Editing a minibinder against a bacterial peroxiredoxin

The target, a bacterial thioredoxin-dependent peroxiredoxin: MNKLKIGDLAPYFSLLNQHNEQISLQDFQGKKVLVYFYPKALTPGCTTQACQLRDNKTKFDNLNIIILGISPDSPSKLTNFMQKKNLNFILLSDEDHNVAEQFGVWGEKKFMGKTYNGIHRISFLIDETGKIEYIFEKFKTKDHHQVVLDYLNQ

The starting design, an 84-residue minibinder: GVHITYADFERNYPRMDADDLRRSAEMYRFYTRRYSPRELRGKLREAQRLAREARRTGDNDDPYLQSPRLVRALILYFRERGLQ

The predicted pose of the binder on its target:
């Protein structure tokens, strides 16, 4: 995996959201951005994580934080995810996992003796200038939102 | 022995999305070329156990995604093997 470090310029990306609109990281210059990666919409862990962010969206808004959730799901699958779980933040489609690769979260995993590549559940806080401010690697899906908020409120 | 194509996965699992079917087909090729039928039966049982655990806990997406993919591949393998 390509390792990003605190202080690095975040990789550029431009991806379709759940409404088939092109969204780029540059659209949010001047605000902090939480970019979180998850492997697949509507799975239990991904749903728990997204719903916790949804339920705490006001706290992120009060801190002027933009939330971008990135997965390999198609835009139509992300529309379904948003509708079924009443999500209130931007979901981005990285179908070829190219953005995940640039962020270093697409990498080797193992299942029952078979090696495969997949999404490592890692999140990045990007500062107002587009630089990596913090990297969140250790959390449970049910606590991800609080781990981020705890960092932001220290 | 048994040779199962991607079209066989589509026919047997018509509601499954294309990415899951493709990954089930990849698992079919990997495991059936590597392991004997007896070993594959054991892997089927283990994958079924992991799928139940991942559904119950909800905290580990890898077994939640991968176990059902392998289960689909091996169920189809043994069904087709039983027809030979």
């Amino acid at each position: 995996m390509n390792k990003l470090k605190i202080g690095d310029l975040a990789p550029y990306f431009s991806l379709l959201n759940q409404h088939n609109e092109q969204i780029s990281l540059q659209d949010f210059q001047g605000k902090k951005v939480l970019v979180y990666f998850y492997p697949k919409a509507l799975t239990p862990g991904c749903t728990t994580q997204a719903c916790q962010l949804r339920d705490n969206k006001t706290k992120f808004d009060n801190l002027n934080i933009i939330i971008l959730g990135i997965s390999p799901d198609s835009p139509s699958k992300l529309t379904n995810f948003m509708q079924k779980k009443n999500l209130n933040f931007i979901l981005l489609s990285d179908e070829d996992h190219n953005v995940a690769e640039q962020f270093g979260v697409w990498g080797e995993k193992k299942f029952m003796g078979k090696t495969y590549n997949g999404i490592h559940r890692i999140s990045f806080l990007i500062d107002e200038t587009g630089k990596i401010e913090y990297i969140f690697e250790k959390f449970k899906t049910k606590d991800h939102h609080q781990v981020v908020l705890d960092y932001l409120n220290q | 022995g048994v040779h199962i194509t991607y079209a066989d996965f589509e026919r047997n699992y018509p509601r499954m999305d294309a990415d899951d079917l493709r990954r089930s087909a990849e698992m079919y090729r990997f495991y059936t070329r590597r392991y004997s039928p007896r070993e594959l039966r054991g892997k089927l049982r283990e994958a079924q156990r992991l799928a139940r655990e991942a559904r119950r806990t909800g905290d580990n997406d890898d077994p939640y995604l991968q176990s059902p993919r392998l289960v689909r591949a091996l169920i189809l393998y043994f069904r087709e093997r039983g027809l030979q």

The site has two main parts. One is the target stretch from K109 to Y116, where two strands and their connecting loop present the hydrophobic side chains of F111 and M112 to binder helices 2, 3 and 4. The other runs from target P39 to the start of a helix at P44 and G45. Acidic binder residues pair with positive charges around the site, including target K40, K77, K109 and R121.

All structures and binding effects here are computed, not measured. Each variant is made from, and compared with, the best design so far, called the incumbent. Residues belong to the binder unless marked as the target's.

What is the verdict on S67F?

Result: Detrimental, by prediction. On helix 4, S67 rests against target F111. Phenylalanine also reaches target Y116, but the binder shifts, Y31 loses its hydrogen bond to the backbone of target M112, and E46 and L50 each give up some packing. New contacts elsewhere do not compensate, which suggests the ring is too bulky here. S67 stays.

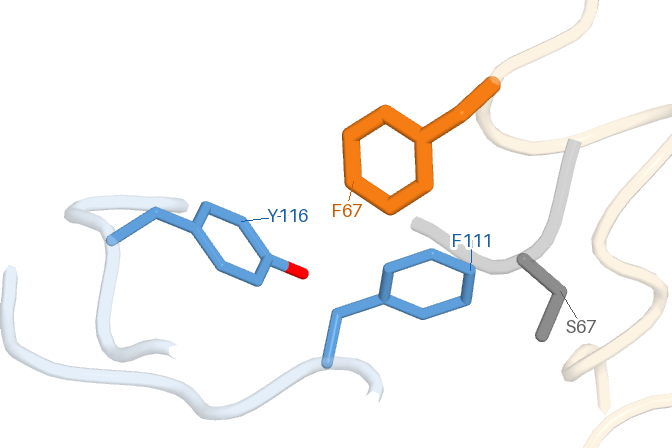
S67F near target F111 and Y116, with the old binder laid onto the new pose, the old side chain gray, the new one orange and target residues blue. Dashes in these pictures mark polar contacts in a single prediction; the discussion ignores those that don't recur across predictions.

If Y64P and L70V go into the binder, is the complex more or less stable?

Result: About equally stable in the model, so neither is kept. Both edits shrink helix 4 side chains. P64 touches target P44 but no longer T43, while V70 touches target F111 but no longer M112. Gains elsewhere, such as P63 meeting target F111, may balance the losses.

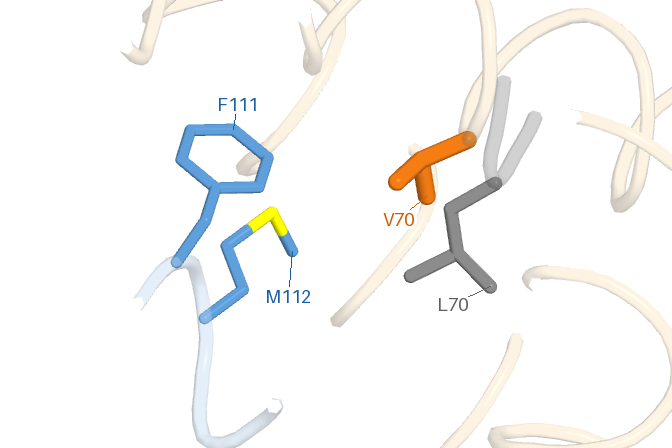
L70V beside target F111 and M112.

What is Q66H likely to do to binding?

Result: Likely nothing, as predicted, and Q66 stays. Like glutamine, histidine at this helix 4 position lies against target F111 and Y116, and it adds a hydrogen bond to the latter. Meanwhile L50 loses touch with target F111. One polar side chain seems able to stand in for the other.

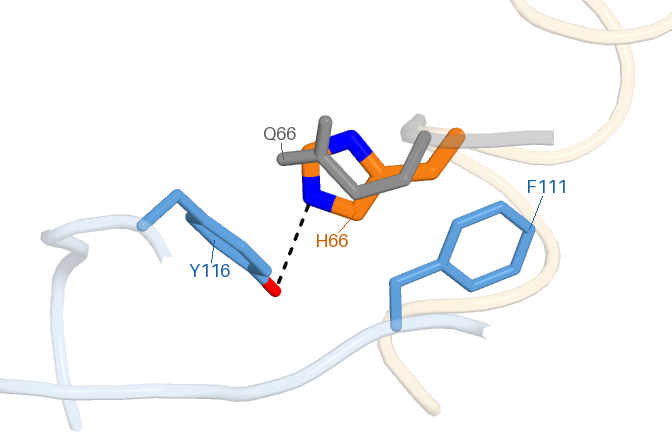
Q66H beside target F111 and Y116.

After A47D, does the binder bind more or less avidly?

Result: Far less avidly, the prediction suggests, and the edit is dropped. A47, on helix 3, only grazes target M112. With aspartate there, the binder cannot be placed reliably on the target. A likely cause is the cost of burying a charge beside a hydrophobic patch.

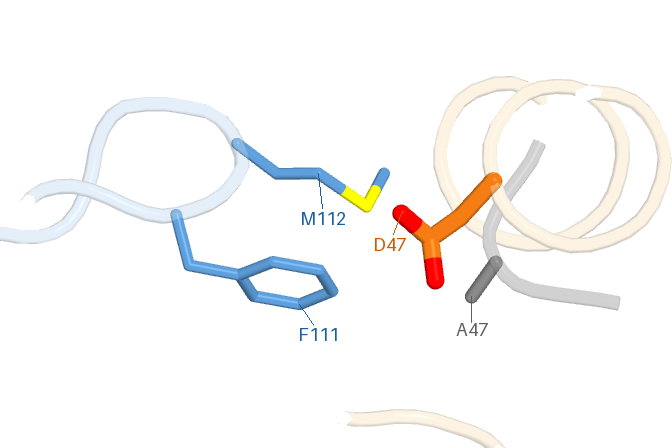
A47D laid onto the incumbent's pose, near target F111 and M112.

What is the verdict on D61H with L70V?

Result: Predicted to be highly detrimental, so both are discarded. D61, on helix 4, forms a salt bridge with target R121 and a hydrogen bond to the backbone of target G45. The variant lacks that negative charge and has no dependable bound structure. Since L70V is tolerated alongside Y64P, suspicion falls on D61H, though it is not tested alone.

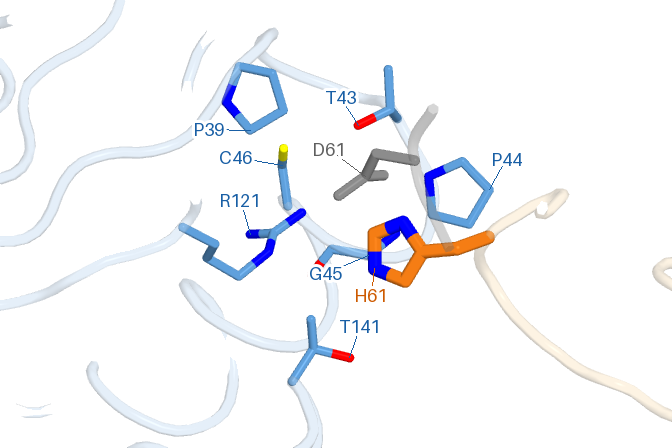
D61H laid onto the incumbent's pose, near target P39, G45 and R121.

Would Y31W make the complex more or less stable?

Result: About equally stable, as modelled, and Y31 stays. From helix 2, the tyrosine hydrogen bonds to the backbone of target F111 and M112. Tryptophan gives up those bonds but leans on target M112 while keeping contact with target K114. Its broader ring may repay what the hydroxyl provided.

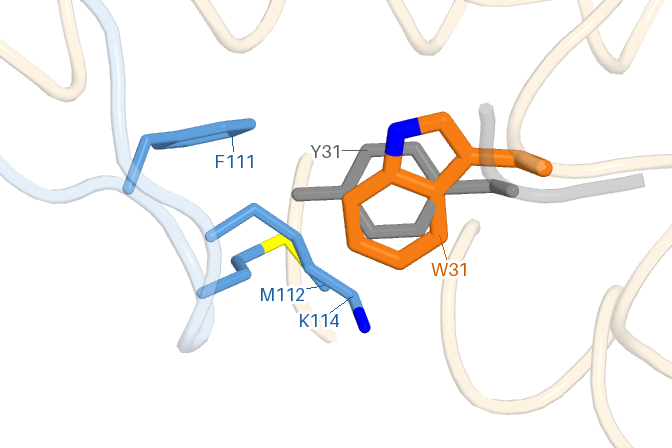
Y31W beside target F111, M112 and K114.

What are E46R and Q66E together likely to do to binding?

Result: They are expected to diminish it greatly, and neither is kept. In the incumbent, E46 on helix 3 touches target M112, and Q66 touches target F111 and Y116. The variant reverses one charge, adds another beside aromatic rings, and finds no convincing placement. Either edit, or both, could be responsible.

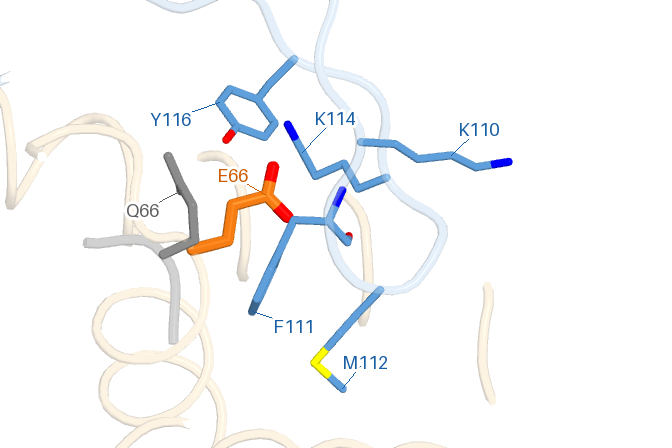
Q66E laid onto the incumbent's pose, near target F111, M112 and Y116.

With F30Q, does the binder hold the target more or less tightly?

Result: Much less tightly, by prediction, so F30 stays. Its ring, on helix 2, lies against target K114, and aromatic faces suit both lysine's long carbon chain and its charge. Glutamine offers no such face, which may be why the variant's binding arrangement is left uncertain.

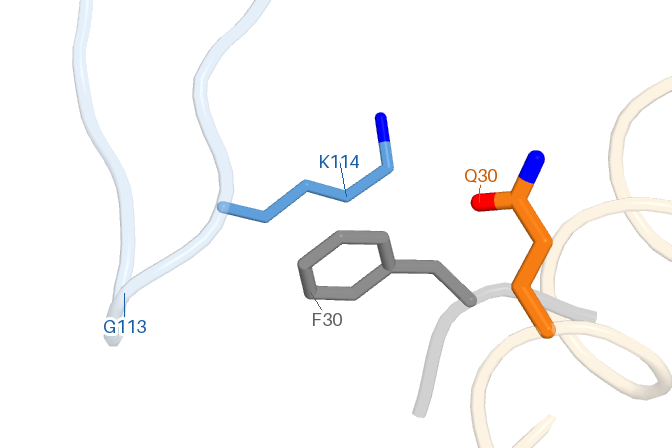
F30Q laid onto the incumbent's pose, near target G113 and K114.

What is the verdict on A47V?

Result: Neutral in the model, and A47 stays. Valine reaches target F111 and M112, but L50 loses its contact with target F111 and D17 its salt bridge with target K40. Set beside A47D, this suggests the position tolerates a little hydrophobic bulk much better than a negative charge.

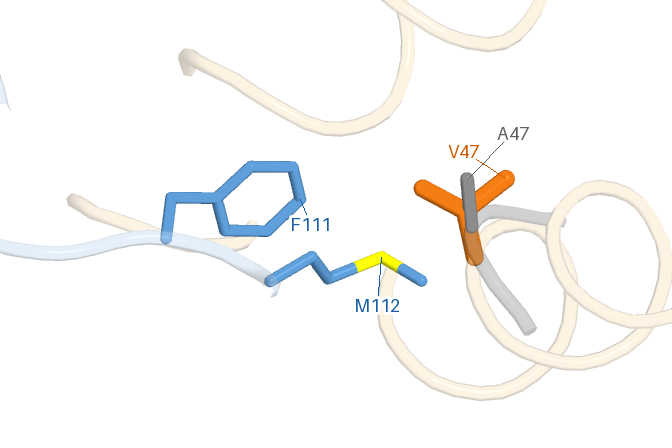
A47V beside target F111 and M112.

If Q66I goes in, is the complex more or less stable?

Result: Far less stable, as computed, and the edit is dropped. Glutamine fits against target F111 and Y116, whereas the isoleucine variant yields no trustworthy complex. Unlike glutamine and histidine, isoleucine has a nonpolar side chain that branches near the backbone, and either feature might matter.

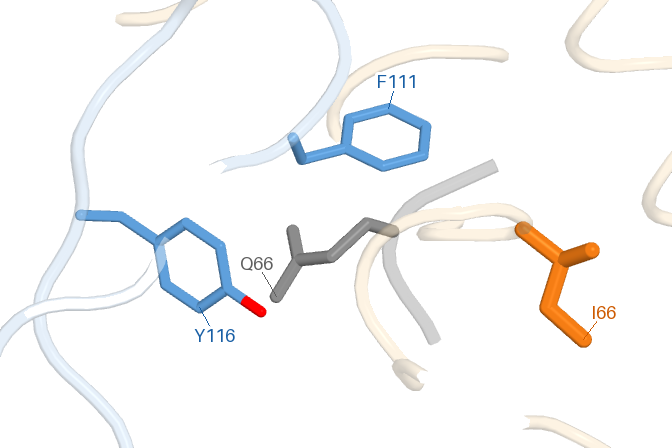
Q66I laid onto the incumbent's pose, near target F111 and Y116.

What is R55A likely to do to binding?

Result: Likely enhance it, by prediction, and this variant becomes the incumbent. Neither residue at this helix 3 position has a lasting contact with the target. The backbone of nearby G58 gains a hydrogen bond to target T141, so the benefit may be indirect.

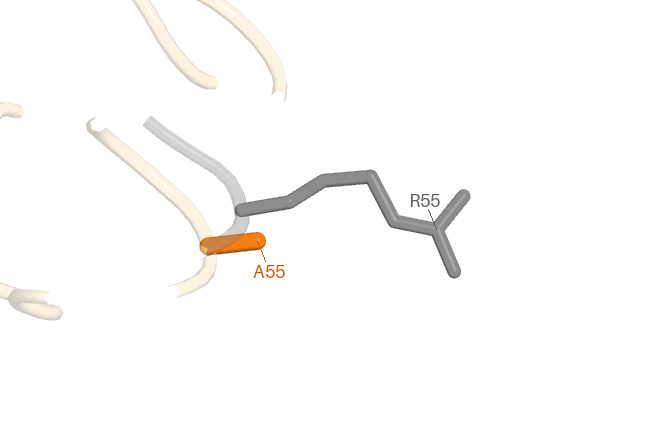
R55A, with no target residue close enough to draw.

After D59E and P63V, does the binder bind more or less avidly?

Result: Far more avidly in the model, and both edits join R55A in the incumbent. The contacts do not explain it well. D59, in a loop, touches target K140 and hydrogen bonds to the backbone of target T141, while E59 has no steady partner. V63, like proline, only brushes target F111. D61 gains packing against target T43, but other contacts lapse, including G58's new bond. Replacing proline may let helix 4 settle better, though neither edit can be credited alone.

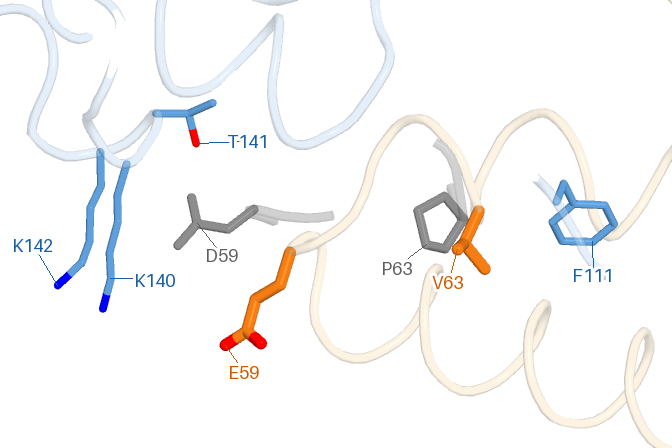
D59E and P63V with target F111, K140, T141 and K142.

What is the verdict on Q66L?

Result: Strongly detrimental, as predicted, so Q66 stays. Leucine still lies against target F111 and Y116, and its neighbours even gain contacts, although D17 loses its salt bridge with target K77. With histidine tolerated and both isoleucine and leucine costly, polarity looks more important here than branching.

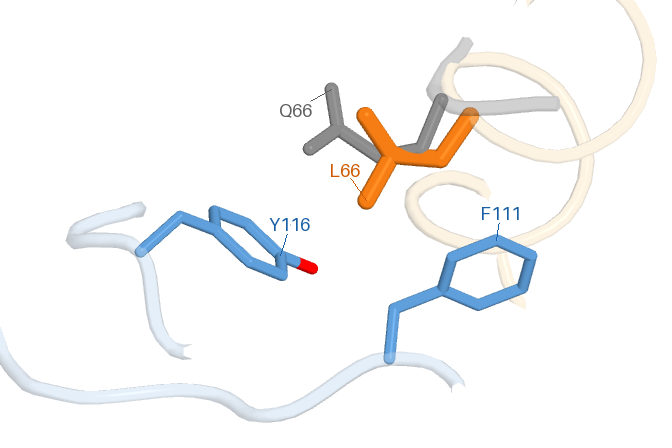
Q66L beside target F111 and Y116.

Would V63W make the complex more or less stable?

Result: About equally stable by computation, and V63 stays. Tryptophan turns a glancing touch on target F111 into real packing, but D61 loses its hydrogen bonds to target T43 and the backbone of target G45. The gains and losses may simply cancel.

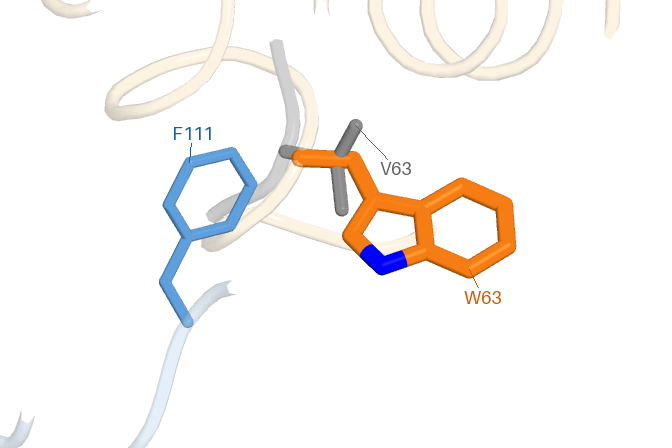
V63W beside target F111.

What is E46Q likely to do to binding?

Result: It is expected to enhance it, and the edit enters the incumbent. Both side chains rest on target M112, so the contacts show no cause. Plausibly a neutral amide is easier than a charged carboxylate to shield from water beside methionine.

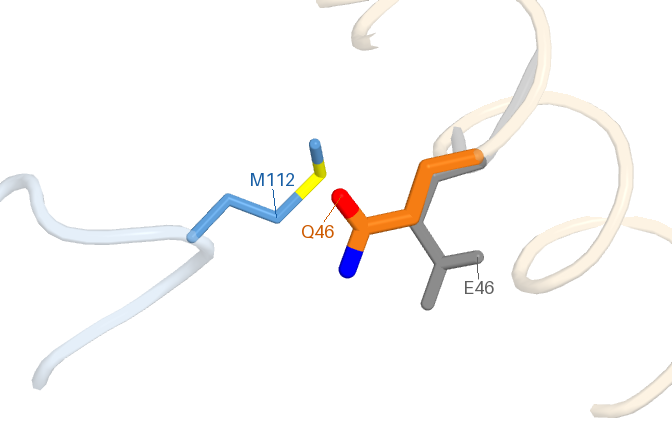
E46Q beside target M112.

After D62A, is binding tighter or weaker?

Result: Much weaker, the model suggests, so D62 stays. This helix 4 aspartate forms a salt bridge with target K109. Alanine touches target K109 and Y116 but cannot pair with a charge, and neighbouring D61 loses its hold on target T43. The added packing seems a poor substitute for these polar interactions.

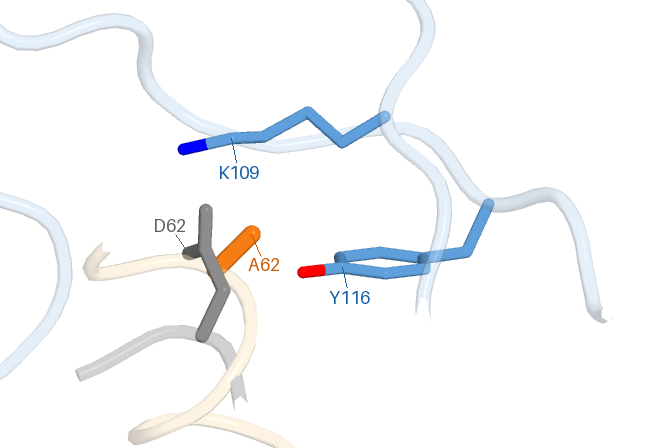
D62A beside target K109 and Y116.

What is the verdict on D62Y with Q66F?

Result: Highly detrimental by prediction, and both are dropped. Two large rings replace the acid that pairs with target K109 and the amide beside target F111 and Y116, and no reliable complex emerges. Lost charge, lost polarity and crowding are all plausible, but cannot be separated here.

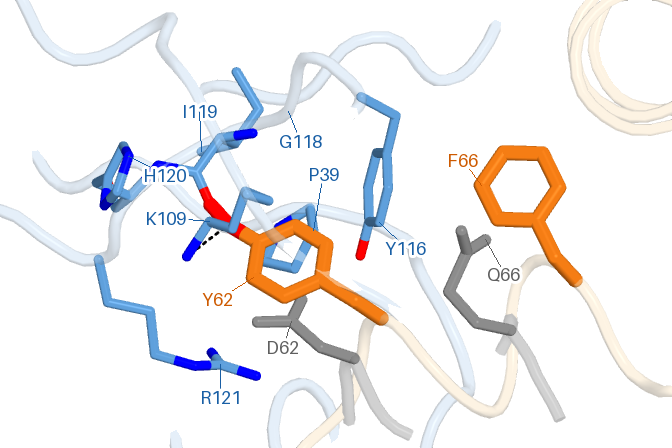
D62Y and Q66F laid onto the incumbent's pose, near target K109, Y116 and R121.

If S67A and R69Y go in, is the complex more or less stable?

Result: About equally stable, as modelled, so the incumbent stands. Alanine is small like serine and keeps the contact with target F111. Further along helix 4, tyrosine removes a positive charge close to target K40 but finds no steady partner. Any relief from repulsion brings no net benefit in this pair.

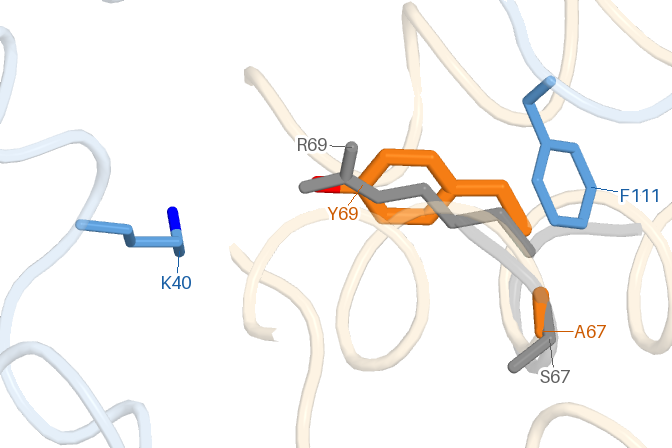
S67A and R69Y with target K40 and F111.

What is Q46L likely to do to binding?

Result: It is predicted to diminish it sharply, and Q46 stays. Leucine still touches target M112, but L50 parts from target F111, and R23 loses a hydrogen bond to the backbone of target N117. Removing charge is apparently not enough here, and glutamine's shape or polarity may also count.

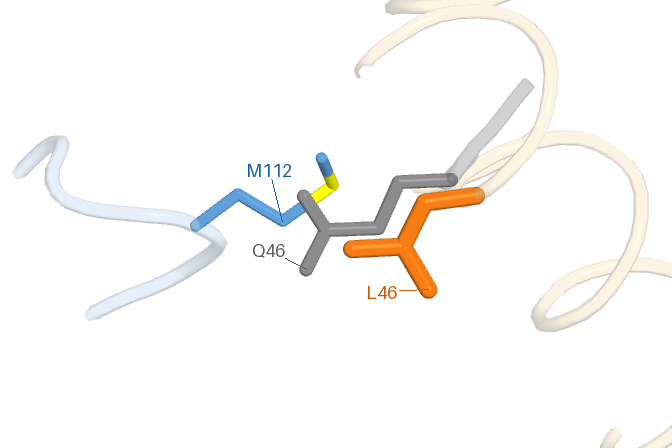
Q46L beside target M112.

The best design overall carries E46Q, R55A, D59E and P63V. It has a confidently modelled interface and is predicted to bind far better than the start.

Its sequence: GVHITYADFERNYPRMDADDLRRSAEMYRFYTRRYSPRELRGKLRQAQRLAREAARTGENDDVYLQSPRLVRALILYFRERGLQ

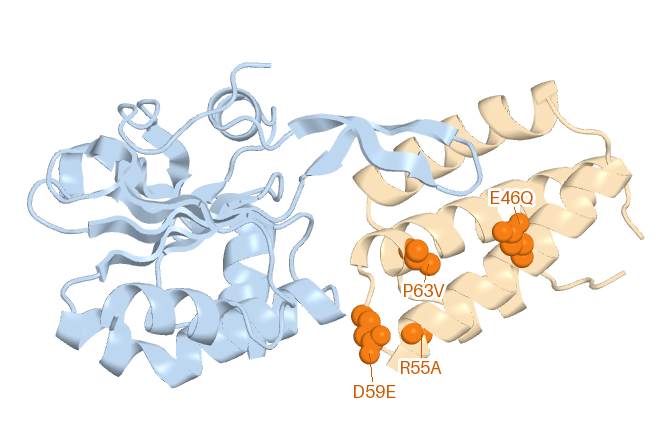
The whole final complex, with the target pale blue, the binder pale orange and the side chains that differ from the start as orange spheres.

What does this target want from a binder? The predictions favor acids facing its positive charges: D62 at target K109, and D61 at target R121, with further hydrogen bonds to target T43 and the backbone of target G45 and C46. D17 and D20 add salt bridges at target K40, though no variant tests them. Around target F111 and M112, the favored design supplies hydrophobic packing from M27, L50 and L70, with aromatic rings at positions 30 and 31 against target K114.

Beside that patch, the predictions favor uncharged polar side chains, namely glutamine at 46 and glutamine or histidine at 66, along with small residues at 47 and 67. They also favor A55 and the pairing of E59 with V63, although these hardly meet the target. The things to avoid are leucine at 46, leucine or isoleucine at 66, an acid at 47, a bulky ring at 67, and loss of the ring at 30 or the charge at 62. Extra packing alone, as with V47 or W63, brings no predicted gain.